The target was the chorismate mutase domain-containing protein from Vagococcus, possibly one domain of a longer chain. Chorismate mutases catalyse a step in the biosynthesis of aromatic amino acids.

Target sequence: MLKDQRDKIDAIDLELVRLLERRYSCVAEIIEKKKKHQLPILDEEREIEVIQKIKNGVTVSEYEDPIVESMQMIMDISKSYQAKK

The binder was an antibody Fv, one heavy and one light variable domain. Residues were numbered sequentially along each chain, not by an antibody scheme.

Starting design: VH: DVQLQESGPSLVKPSQTLSLTCSVTGDTSRVVYWSWIRKFPGNRLEYMGYVFNSGNAIYNPSLKSRISITRDTSKNQYYLDLNSVTTEDTATYYCANQYLDYWGQGTLVTVSA VL: DIVLTQSPATLSVTPGNSVSLSCRASQSIVASLHWYQQKSHESPRLLIKAASTRASGIPSRFSGSGSGTDFTLSINSVETEDFGMYFCQQNVYLPRTFGGGTKLEIK

Co-folded model of the target and the binder:
Amino acid sequence: MLKDQRDKIDAIDLELVRLLERRYSCVAEIIEKKKKHQLPILDEEREIEVIQKIKNGVTVSEYEDPIVESMQMIMDISKSYQAKK
Amino acid sequence: DVQLQESGPSLVKPSQTLSLTCSVTGDTSRVVYWSWIRKFPGNRLEYMGYVFNSGNAIYNPSLKSRISITRDTSKNQYYLDLNSVTTEDTATYYCANQYLDYWGQGTLVTVSA
Amino acid sequence: DIVLTQSPATLSVTPGNSVSLSCRASQSIVASLHWYQQKSHESPRLLIKAASTRASGIPSRFSGSGSGTDFTLSINSVETEDFGMYFCQQNVYLPRTFGGGTKLEIK
């Protein structure tokens, strides 16, 4: 019983890793373009827009709050990572 | 737009728990988490921590053993508890949204015997 | 913790003159620096977000610049309503931190 669910979660986690790698790559490209054009790197209006898109994409309503929290933390970690570079 | 208002006691004795409420009205649909900040005498500001609507909270490490931030989403209220206070906790306490562009008016809490 | 060092601690200015306030971060915060004004008995008011973007309703005499570790708030032609405390704030690293403030006062 638990092995079957853990195997499913392990597969899902691998997909998440690949998606996060792609997301970090896209953010890095955006940051380079912003530096090149002397644009502000951080954009809170864009963050608000991203969160609204996430809320609209959630189909299981009981998961909305934890998904939104997870995405906010992903964005916050991404910002601190880009600040170190 | 959101409106925030802090409420709670203005005087707390040392070793007691400081408990404050942030009441929020207006359009909260774009706010992901709610913050507590305090300003000490002498104009030093400290970001204390924040709470997500899920109930998960993130705290300033300097306060981690003493602080609890909770919420009641049905009332649009957010709570600060600070345990074992000393006179060094005397400050004006503010709640704010996640981007710190909407603040309550602040409430002065004095810790004195 | 990221330390934000504001200088000068106090700045005396005659209305009509221009001033610059400095905020220096202990390590790079990219452009995640925000400026606040706080007058006596008021809550902080957001002036500049992300180093250089004026918040809604903020007069054009306020401007911000800088990235990395060195940031500046400029006030062209200071008005009497501008006197008060000014704070910088970063929200890239936890804990989020504020500078020690600069008091802008009449000369």

In its predicted pose, the heavy chain covered a mixed surface. Tyr99 in CDR-H3 packed on target Glu44 and Ile48 and hydrogen-bonded to Glu47, while Gln98 hydrogen-bonded to Gln72. Phe52 in CDR-H2 lay on Glu69, Gln72 and Met73, flanked by hydrogen bonds from Ser54 and Asn56 to Glu69. In CDR-H1, Val32 packed on Ile51, Val68 and Gln72. The light chain reached the other side: Tyr93 in CDR-L3 packed on Ser80, Ala83 and Lys84, Val30 in CDR-L1 touched Ile41 and Ala83, and Lys49 formed a salt bridge with Glu45.

Everything below is computed, not measured: a model predicted the structures, and its own rating of each interface, with no assay behind it, settled every outcome. Each mutant was compared with the baseline, the best design up to that point.

## Trial 1: heavy 99 and light 93

The edits were heavy tyrosine 99 to tryptophan and light tyrosine 93 to lysine. Predicted binding was reduced, so the baseline stayed as it was. Heavy Tyr99 had packed on target Glu44 and Ile48 and hydrogen-bonded to Glu47; light Tyr93 had covered Ser80, Ala83 and Lys84. The mutant had no reliable predicted pose, so its new contacts cannot be read. One plausible problem was light Lys93, which would have put a positive charge near the target's own Lys84. The pair does not show what tryptophan did alone.

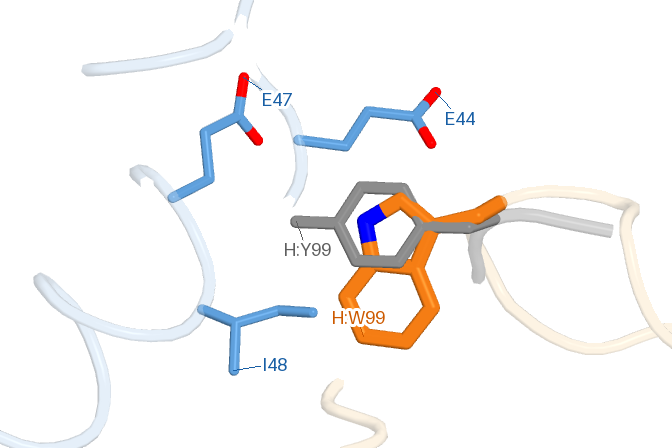
Heavy tyrosine 99 (gray) to tryptophan (orange), with target Glu44, Glu47 and Ile48 in blue. Throughout, dashed lines are the polar contacts of just the one model drawn; the text goes by what most predictions agree on, which may be fewer bonds.

## Trial 2: heavy 58, light 32 and light 93

Three edits were made: heavy isoleucine 58 to tyrosine, light serine 32 to arginine, and light tyrosine 93 to phenylalanine. The mutant outperformed the baseline in silico and replaced it, carrying all three forward. Light Ser32, in CDR-L1, had packed on target Leu42; Arg32 instead packed on Ile41, Asp43 and Lys79 and formed a salt bridge with Asp43. Light Phe93 kept all of tyrosine's packing, which suggests that the hydroxyl was not needed there. Heavy residue 58, in CDR-H2, made little or no contact either way. The new charge pair probably helped, but the edits were not separated.

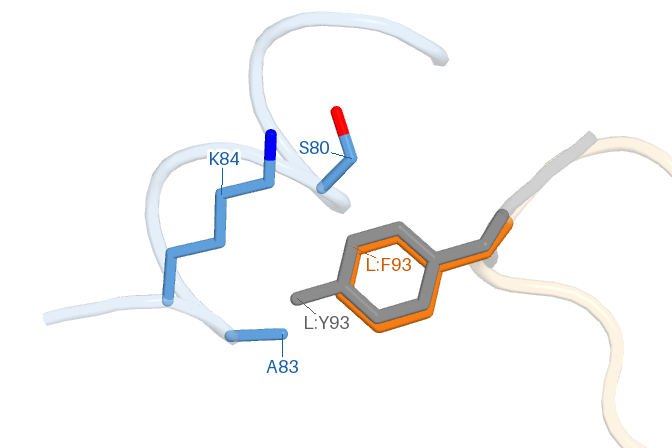
Light tyrosine 93 to phenylalanine, with target Ser80, Ala83 and Lys84.

## Trial 3: heavy 52 and light 53

Heavy phenylalanine 52 became tryptophan, and light threonine 53 became valine. Predicted binding was strongly reduced, and the baseline was kept. Heavy Phe52, in CDR-H2, had packed on target Glu69, whereas light Thr53, in CDR-L2, had only grazed Ile41. No dependable pose was predicted for the mutant. The larger tryptophan may have been too bulky for the space phenylalanine filled, though the contacts cannot confirm it.

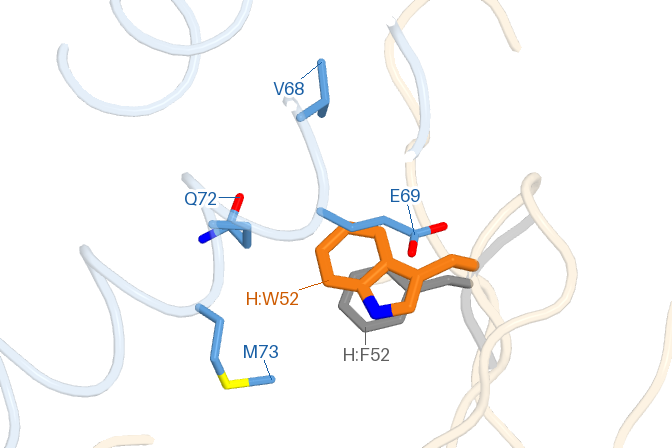
Heavy phenylalanine 52 to tryptophan, with target Val68, Glu69, Gln72 and Met73.

## Trial 4: heavy 99 and heavy 101

Both edits fell in CDR-H3: heavy tyrosine 99 to tryptophan and heavy aspartate 101 to serine. Predicted binding was improved by a large margin, and both edits entered the baseline. Trp99 kept the packing on target Glu44 and Glu47 and the hydrogen bond to Glu47, and added packing on Ile48. Asp101 had sat close to Glu44, negative beside negative; Ser101 hydrogen-bonded to Glu44 instead. Relief of that repulsion is a likely contributor, as is the larger aromatic surface, but their shares are unknown. A light Lys49 salt bridge with Glu44 was lost along the way.

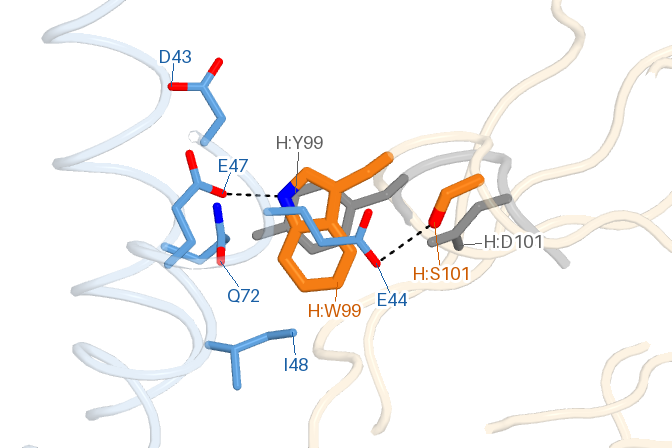
Heavy tyrosine 99 to tryptophan and aspartate 101 to serine, with target Asp43, Glu44, Glu47, Ile48 and Gln72.

## Trial 5: heavy 52, heavy 56 and light 49

This mutant combined heavy phenylalanine 52 to proline, heavy asparagine 56 to glutamine, and light lysine 49 to arginine. It underperformed the baseline in silico by a wide margin and was not adopted. Phe52 had packed on target Glu69, Gln72 and Met73, Asn56 had packed on and hydrogen-bonded to Glu69, and light Lys49, a framework residue, had paired with Glu45. The mutant's pose could not be trusted. Proline lacks phenylalanine's aromatic ring, a plausible reason for the drop, although three edits changed together.

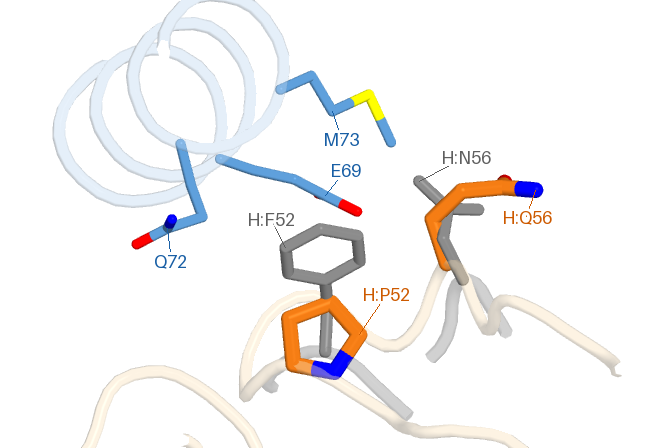
Heavy phenylalanine 52 to proline and asparagine 56 to glutamine, with target Glu69, Gln72 and Met73.

## Trial 6: heavy 98 and heavy 99

Here heavy glutamine 98 became leucine and heavy tryptophan 99 became arginine. Predicted binding was strongly reduced, leaving the baseline unchanged. Arg99 did gain salt bridges with target Glu44 and Glu47 and a hydrogen bond to Gln72, while still packing on Glu44 and Ile48. Leu98, however, could not replace Gln98's hydrogen bond to Gln72 and had no lasting contact. The whole pose shifted, and heavy Ser101 lost its hydrogen bond to Glu44. The added charge pairs apparently did not make up for the lost aromatic and polar contacts.

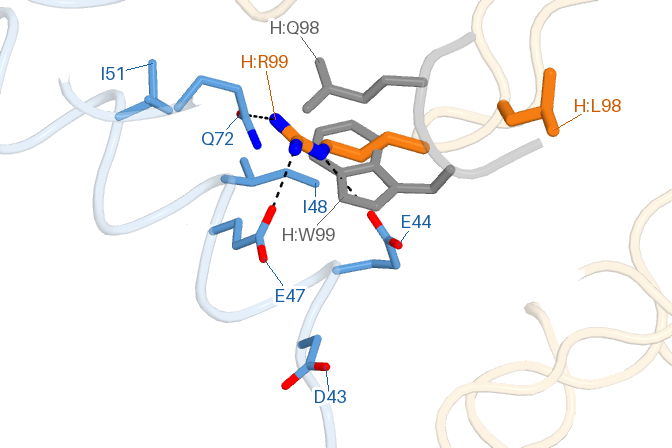
Heavy glutamine 98 to leucine and tryptophan 99 to arginine, with target Asp43, Glu44, Glu47, Ile48, Ile51 and Gln72.

## Trial 7: light 31 and light 94

The light chain took two edits, alanine 31 to glutamate in CDR-L1 and leucine 94 to lysine in CDR-L3. Predicted binding was essentially unchanged, and the baseline stood. Glu31 made only marginal contact with target Leu39 and Ile41, much as Ala31 had with Ile41, and Lys94 just reached Asp76. Light Thr53 gained packing on Leu42, while Arg32 and Ala50 lost theirs on Ile41. These small exchanges fit a neutral result.

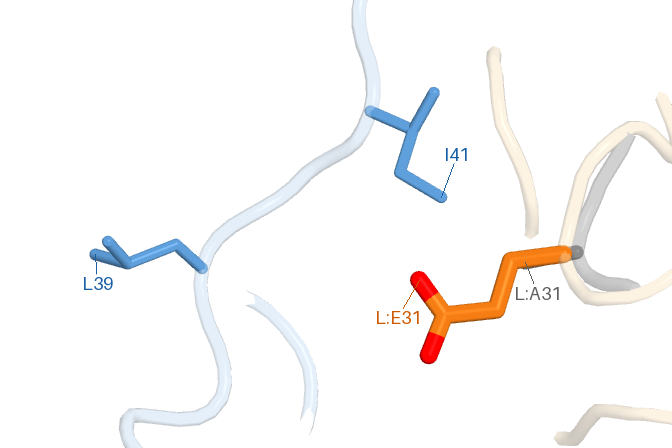
Light alanine 31 to glutamate, with target Leu39 and Ile41.

## Trial 8: light 31 and light 92

Light alanine 31 to glutamate appeared again, now with light valine 92 to proline in CDR-L3. Predicted binding was reduced, and the baseline was retained. Glu31 now packed on target Ile41, while Arg32 lost its packing there. Residue 92 moved its contact from Ser80 to Ala83. A charged side chain is a poor match for greasy Ile41, which may have contributed, but the contacts do not settle which edit mattered.

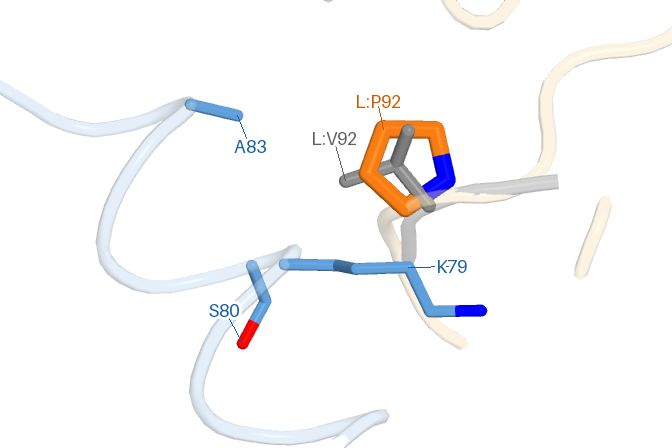
Light valine 92 to proline, with target Lys79, Ser80 and Ala83.

## Trial 9: heavy 30 and heavy 32

In CDR-H1, heavy arginine 30 became lysine and heavy valine 32 became glycine. The mutant underperformed by a wide margin in silico, so neither edit was kept. Val32 had packed on target Ile51, Val68 and Gln72; Gly32 scarcely met Gln72. Arg30's packing on Ile48 gave way to a backbone hydrogen bond from Lys30 to Lys55, and heavy Tyr33 lost its contact with Gln72. Gains elsewhere, including a light Arg96 salt bridge with Asp76, did not compensate. Losing valine's nonpolar side chain is the likeliest cause.

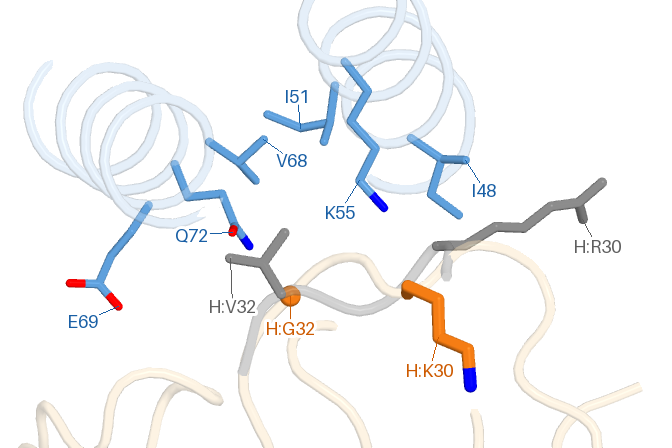
Heavy arginine 30 to lysine and valine 32 to glycine, with target Ile48, Ile51, Lys55, Val68, Glu69 and Gln72.

## Trial 10: heavy 29 and light 30

Two residues were trimmed: heavy serine 29 to glycine in CDR-H1 and light valine 30 to alanine in CDR-L1. Predicted binding was improved, and both edits joined the baseline. Gly29 kept the backbone hydrogen bond to target Lys55, which never depended on serine's side chain. Ala30 still packed on Ala83, and the neighbouring light Ser28 gained a side-chain hydrogen bond to Ala83's backbone. Light Arg32 lost its packing on Ile41. The new hydrogen bond may explain the gain, but the two edits were not tested apart.

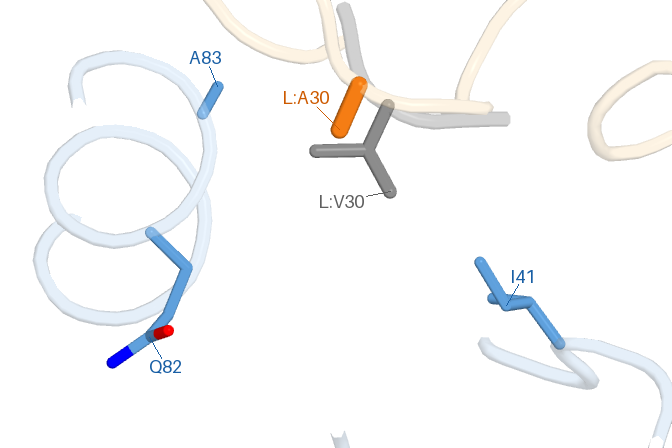
Light valine 30 to alanine, with target Ile41, Gln82 and Ala83.

## Trial 11: heavy 31, light 29 and light 92

The edits were heavy valine 31 to threonine, light isoleucine 29 to valine, and light valine 92 to proline. Predicted binding was about the same, and the baseline was not replaced. Heavy residue 31, in CDR-H1, had no stable target contact before or after. Light residue 29, in CDR-L1, merely brushed Ala83 in both forms. Pro92 again exchanged Ser80 for Ala83. With so little contact altered, a flat result is unsurprising.

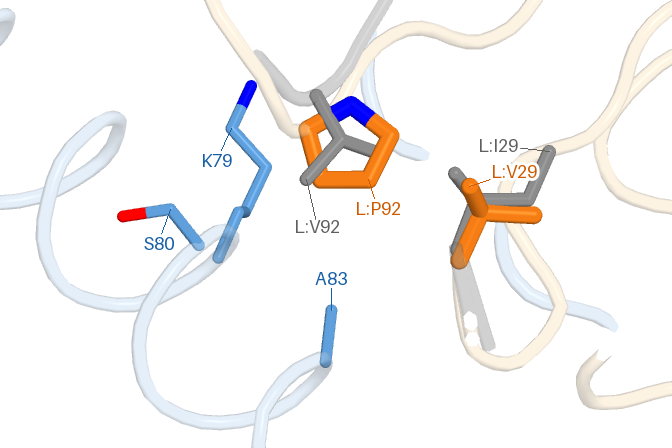
Light isoleucine 29 to valine and valine 92 to proline, with target Lys79, Ser80 and Ala83.

## Trial 12: light 31 and light 92

Light alanine 31 to glutamate and light valine 92 to proline were paired once more, now on the newer baseline. Predicted binding was strongly reduced, and the baseline stayed put. Glu31 packed on target Ile41, and Pro92 on Lys79 and Ser80. The loss that stood out was light Ser28's hydrogen bond to the backbone of Ala83, the contact gained in trial 10. Its loss may account for part of the drop.

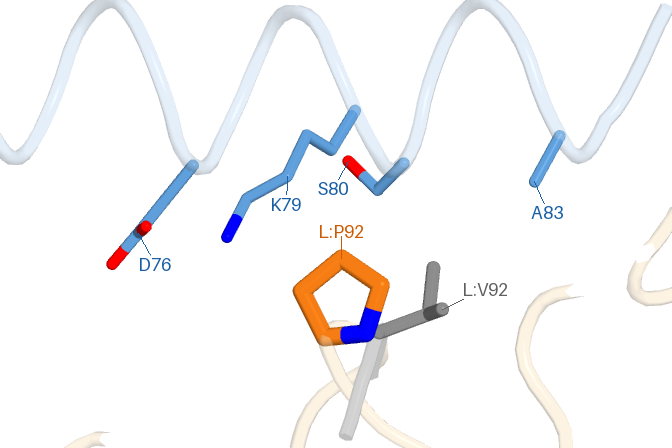
Light valine 92 to proline, with target Asp76, Lys79, Ser80 and Ala83.

## Trial 13: light 29, light 31 and light 92

The same pair returned with a third edit: light isoleucine 29 to valine, alanine 31 to glutamate, and valine 92 to proline. Predicted binding was unchanged this time, and the baseline was kept. Since only residue 29 separated this mutant from the previous one, Val29 appeared to offset the pair's penalty in this setting. Its own contact, a faint touch on target Ala83, did not change, so that contact does not explain the effect. Glu31 packed on Ile41, Pro92 on Ala83, and heavy Phe52 gained packing on Gln72.

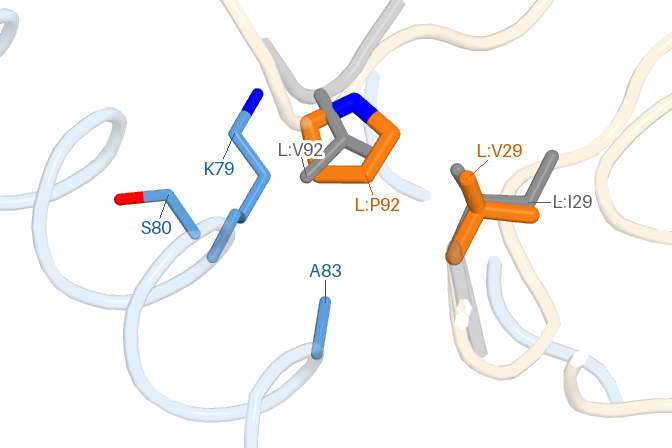
Light isoleucine 29 to valine and valine 92 to proline, with target Lys79, Ser80 and Ala83.

## Trial 14: heavy 29, heavy 52 and heavy 56

Three heavy-chain edits came together: glycine 29 to aspartate, phenylalanine 52 to leucine, and asparagine 56 to tyrosine. Predicted binding fell sharply, and the baseline remained. Phe52 had packed on target Glu69 and Met73, and Asn56 had hydrogen-bonded to Glu69. The mutant's pose was too uncertain to interpret. Leucine is nonpolar but not aromatic, so the loss of the ring may have mattered; the blame cannot be divided.

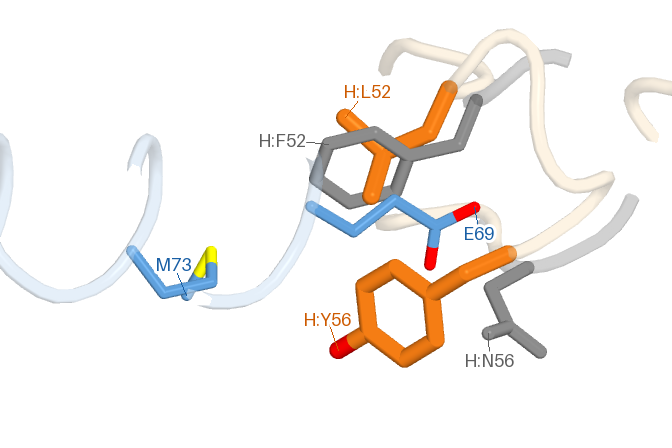
Heavy phenylalanine 52 to leucine and asparagine 56 to tyrosine, laid onto the earlier design's pose, with target Glu69 and Met73.

## Trial 15: heavy 29 and heavy 50

Heavy glycine 29 became methionine, and heavy tyrosine 50, in CDR-H2, became isoleucine. In silico the mutant did far worse than the baseline, which was kept. Gly29 had offered its backbone hydrogen bond to target Lys55, and Tyr50 had made only slight contact with Met73. No trustworthy pose emerged. Methionine's bulk may have been unwelcome at 29, but contacts this modest do not explain so large a drop.

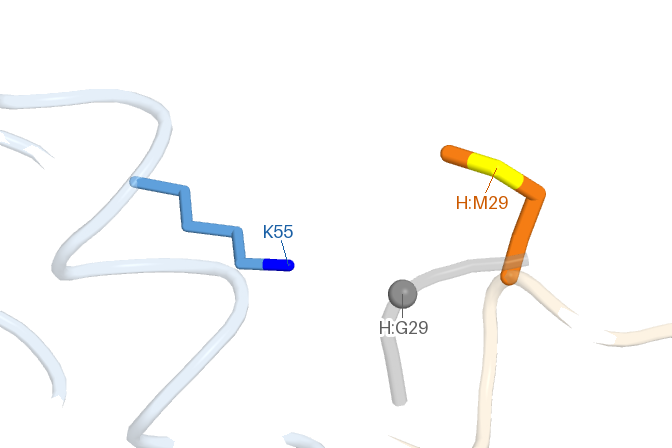
Heavy glycine 29 to methionine, laid onto the earlier design's pose, with target Lys55.

## Trial 16: heavy 53 and light 29

Heavy asparagine 53 to serine, in CDR-H2, was joined by light isoleucine 29 to valine. Predicted binding did not move appreciably, and the baseline was unaltered. Heavy residue 53 had no settled target contact in either form, and light residue 29 still only skimmed target Ala83. Both swaps were also mild, polar for polar and nonpolar for nonpolar, consistent with the level result.

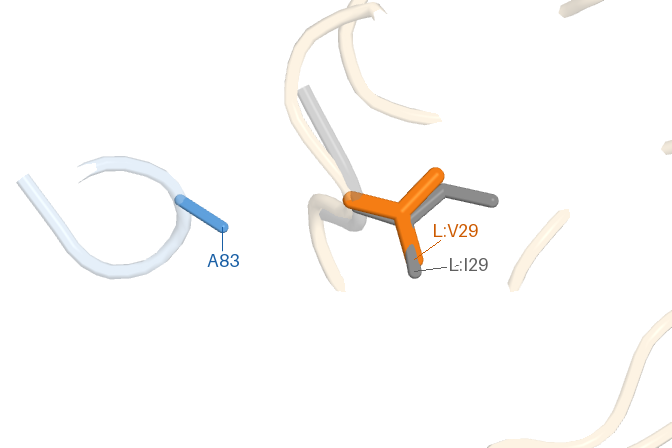
Light isoleucine 29 to valine, with target Ala83.

## Trial 17: heavy 99 and light 93

Heavy tryptophan 99 became histidine, and light phenylalanine 93 became isoleucine. Predicted binding was strongly reduced, and the baseline was left intact. His99 kept the hydrogen bond to target Glu47 and packing on Glu44, but lost its packing on Glu47 and Ile48. Ile93 barely met Ser80, where Phe93 had also covered Ala83 and Lys84. New contacts, including a light Lys49 salt bridge with Glu44, did not make up the difference. Less aromatic surface at both positions probably hurt.

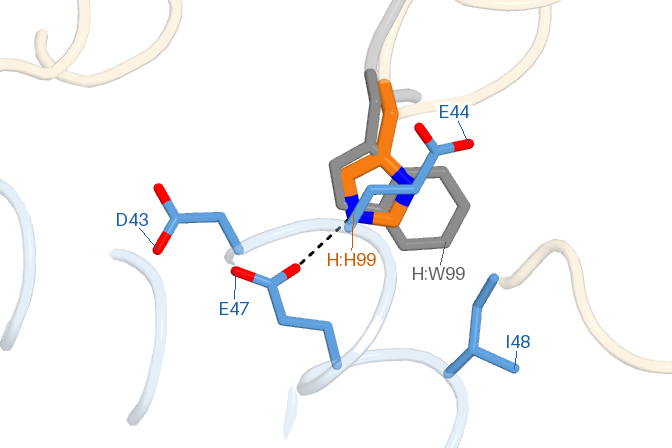
Heavy tryptophan 99 to histidine, with target Asp43, Glu44, Glu47 and Ile48.

## The final design

The best design was the baseline set in trial 10, predicted to bind far better than the start. It carried heavy Gly29, Tyr58, Trp99 and Ser101, and light Ala30, Arg32 and Phe93.

Final design: VH: DVQLQESGPSLVKPSQTLSLTCSVTGDTGRVVYWSWIRKFPGNRLEYMGYVFNSGNAYYNPSLKSRISITRDTSKNQYYLDLNSVTTEDTATYYCANQWLSYWGQGTLVTVSA VL: DIVLTQSPATLSVTPGNSVSLSCRASQSIAARLHWYQQKSHESPRLLIKAASTRASGIPSRFSGSGSGTDFTLSINSVETEDFGMYFCQQNVFLPRTFGGGTKLEIK

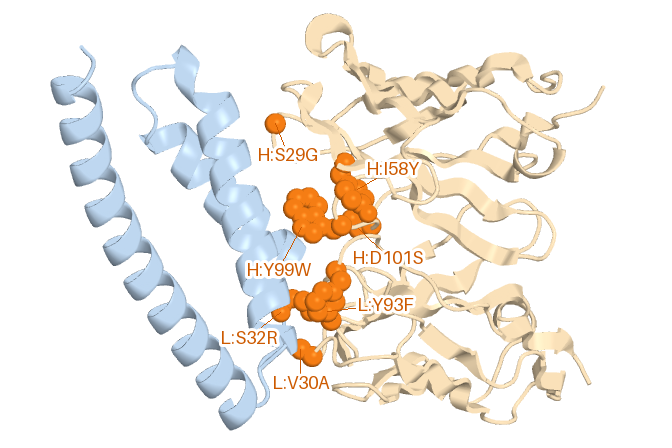
The whole final complex, target pale blue and binder pale orange, with the side chains that differ from the start as orange spheres.

## What this target wants from a binder

The predictions favored a large aromatic side chain at heavy 99, against target Glu44, Glu47 and Ile48. Tryptophan was part of the largest improvement, although it also appeared in the weaker mutant of trial 1; arginine and histidine both came with large losses. Beside it, heavy 101 was better served by small, polar serine than by aspartate, which sat near Glu44, though that edit was never isolated.

Heavy 52 favored phenylalanine: tryptophan, proline and leucine all appeared in strongly reduced mutants, always with other edits. Asn56, hydrogen-bonded to Glu69, and Val32, packed on Ile51 and Val68, are also best kept on present evidence. So is Gln98, which hydrogen-bonded to Gln72.

On the light chain, position 93 favored an aromatic side chain over Ser80, Ala83 and Lys84; lysine and isoleucine both appeared in weaker mutants. Arginine at 32 suited acidic Asp43. Valine at 29 was tolerated, while glutamate at 31 and proline at 92 never brought a gain, and their cost depended on what accompanied them.

The predictions therefore advise against acidic side chains near Glu44, against giving up aromatic surface at heavy 52, heavy 99 or light 93, and against trusting new salt bridges to repay lost packing.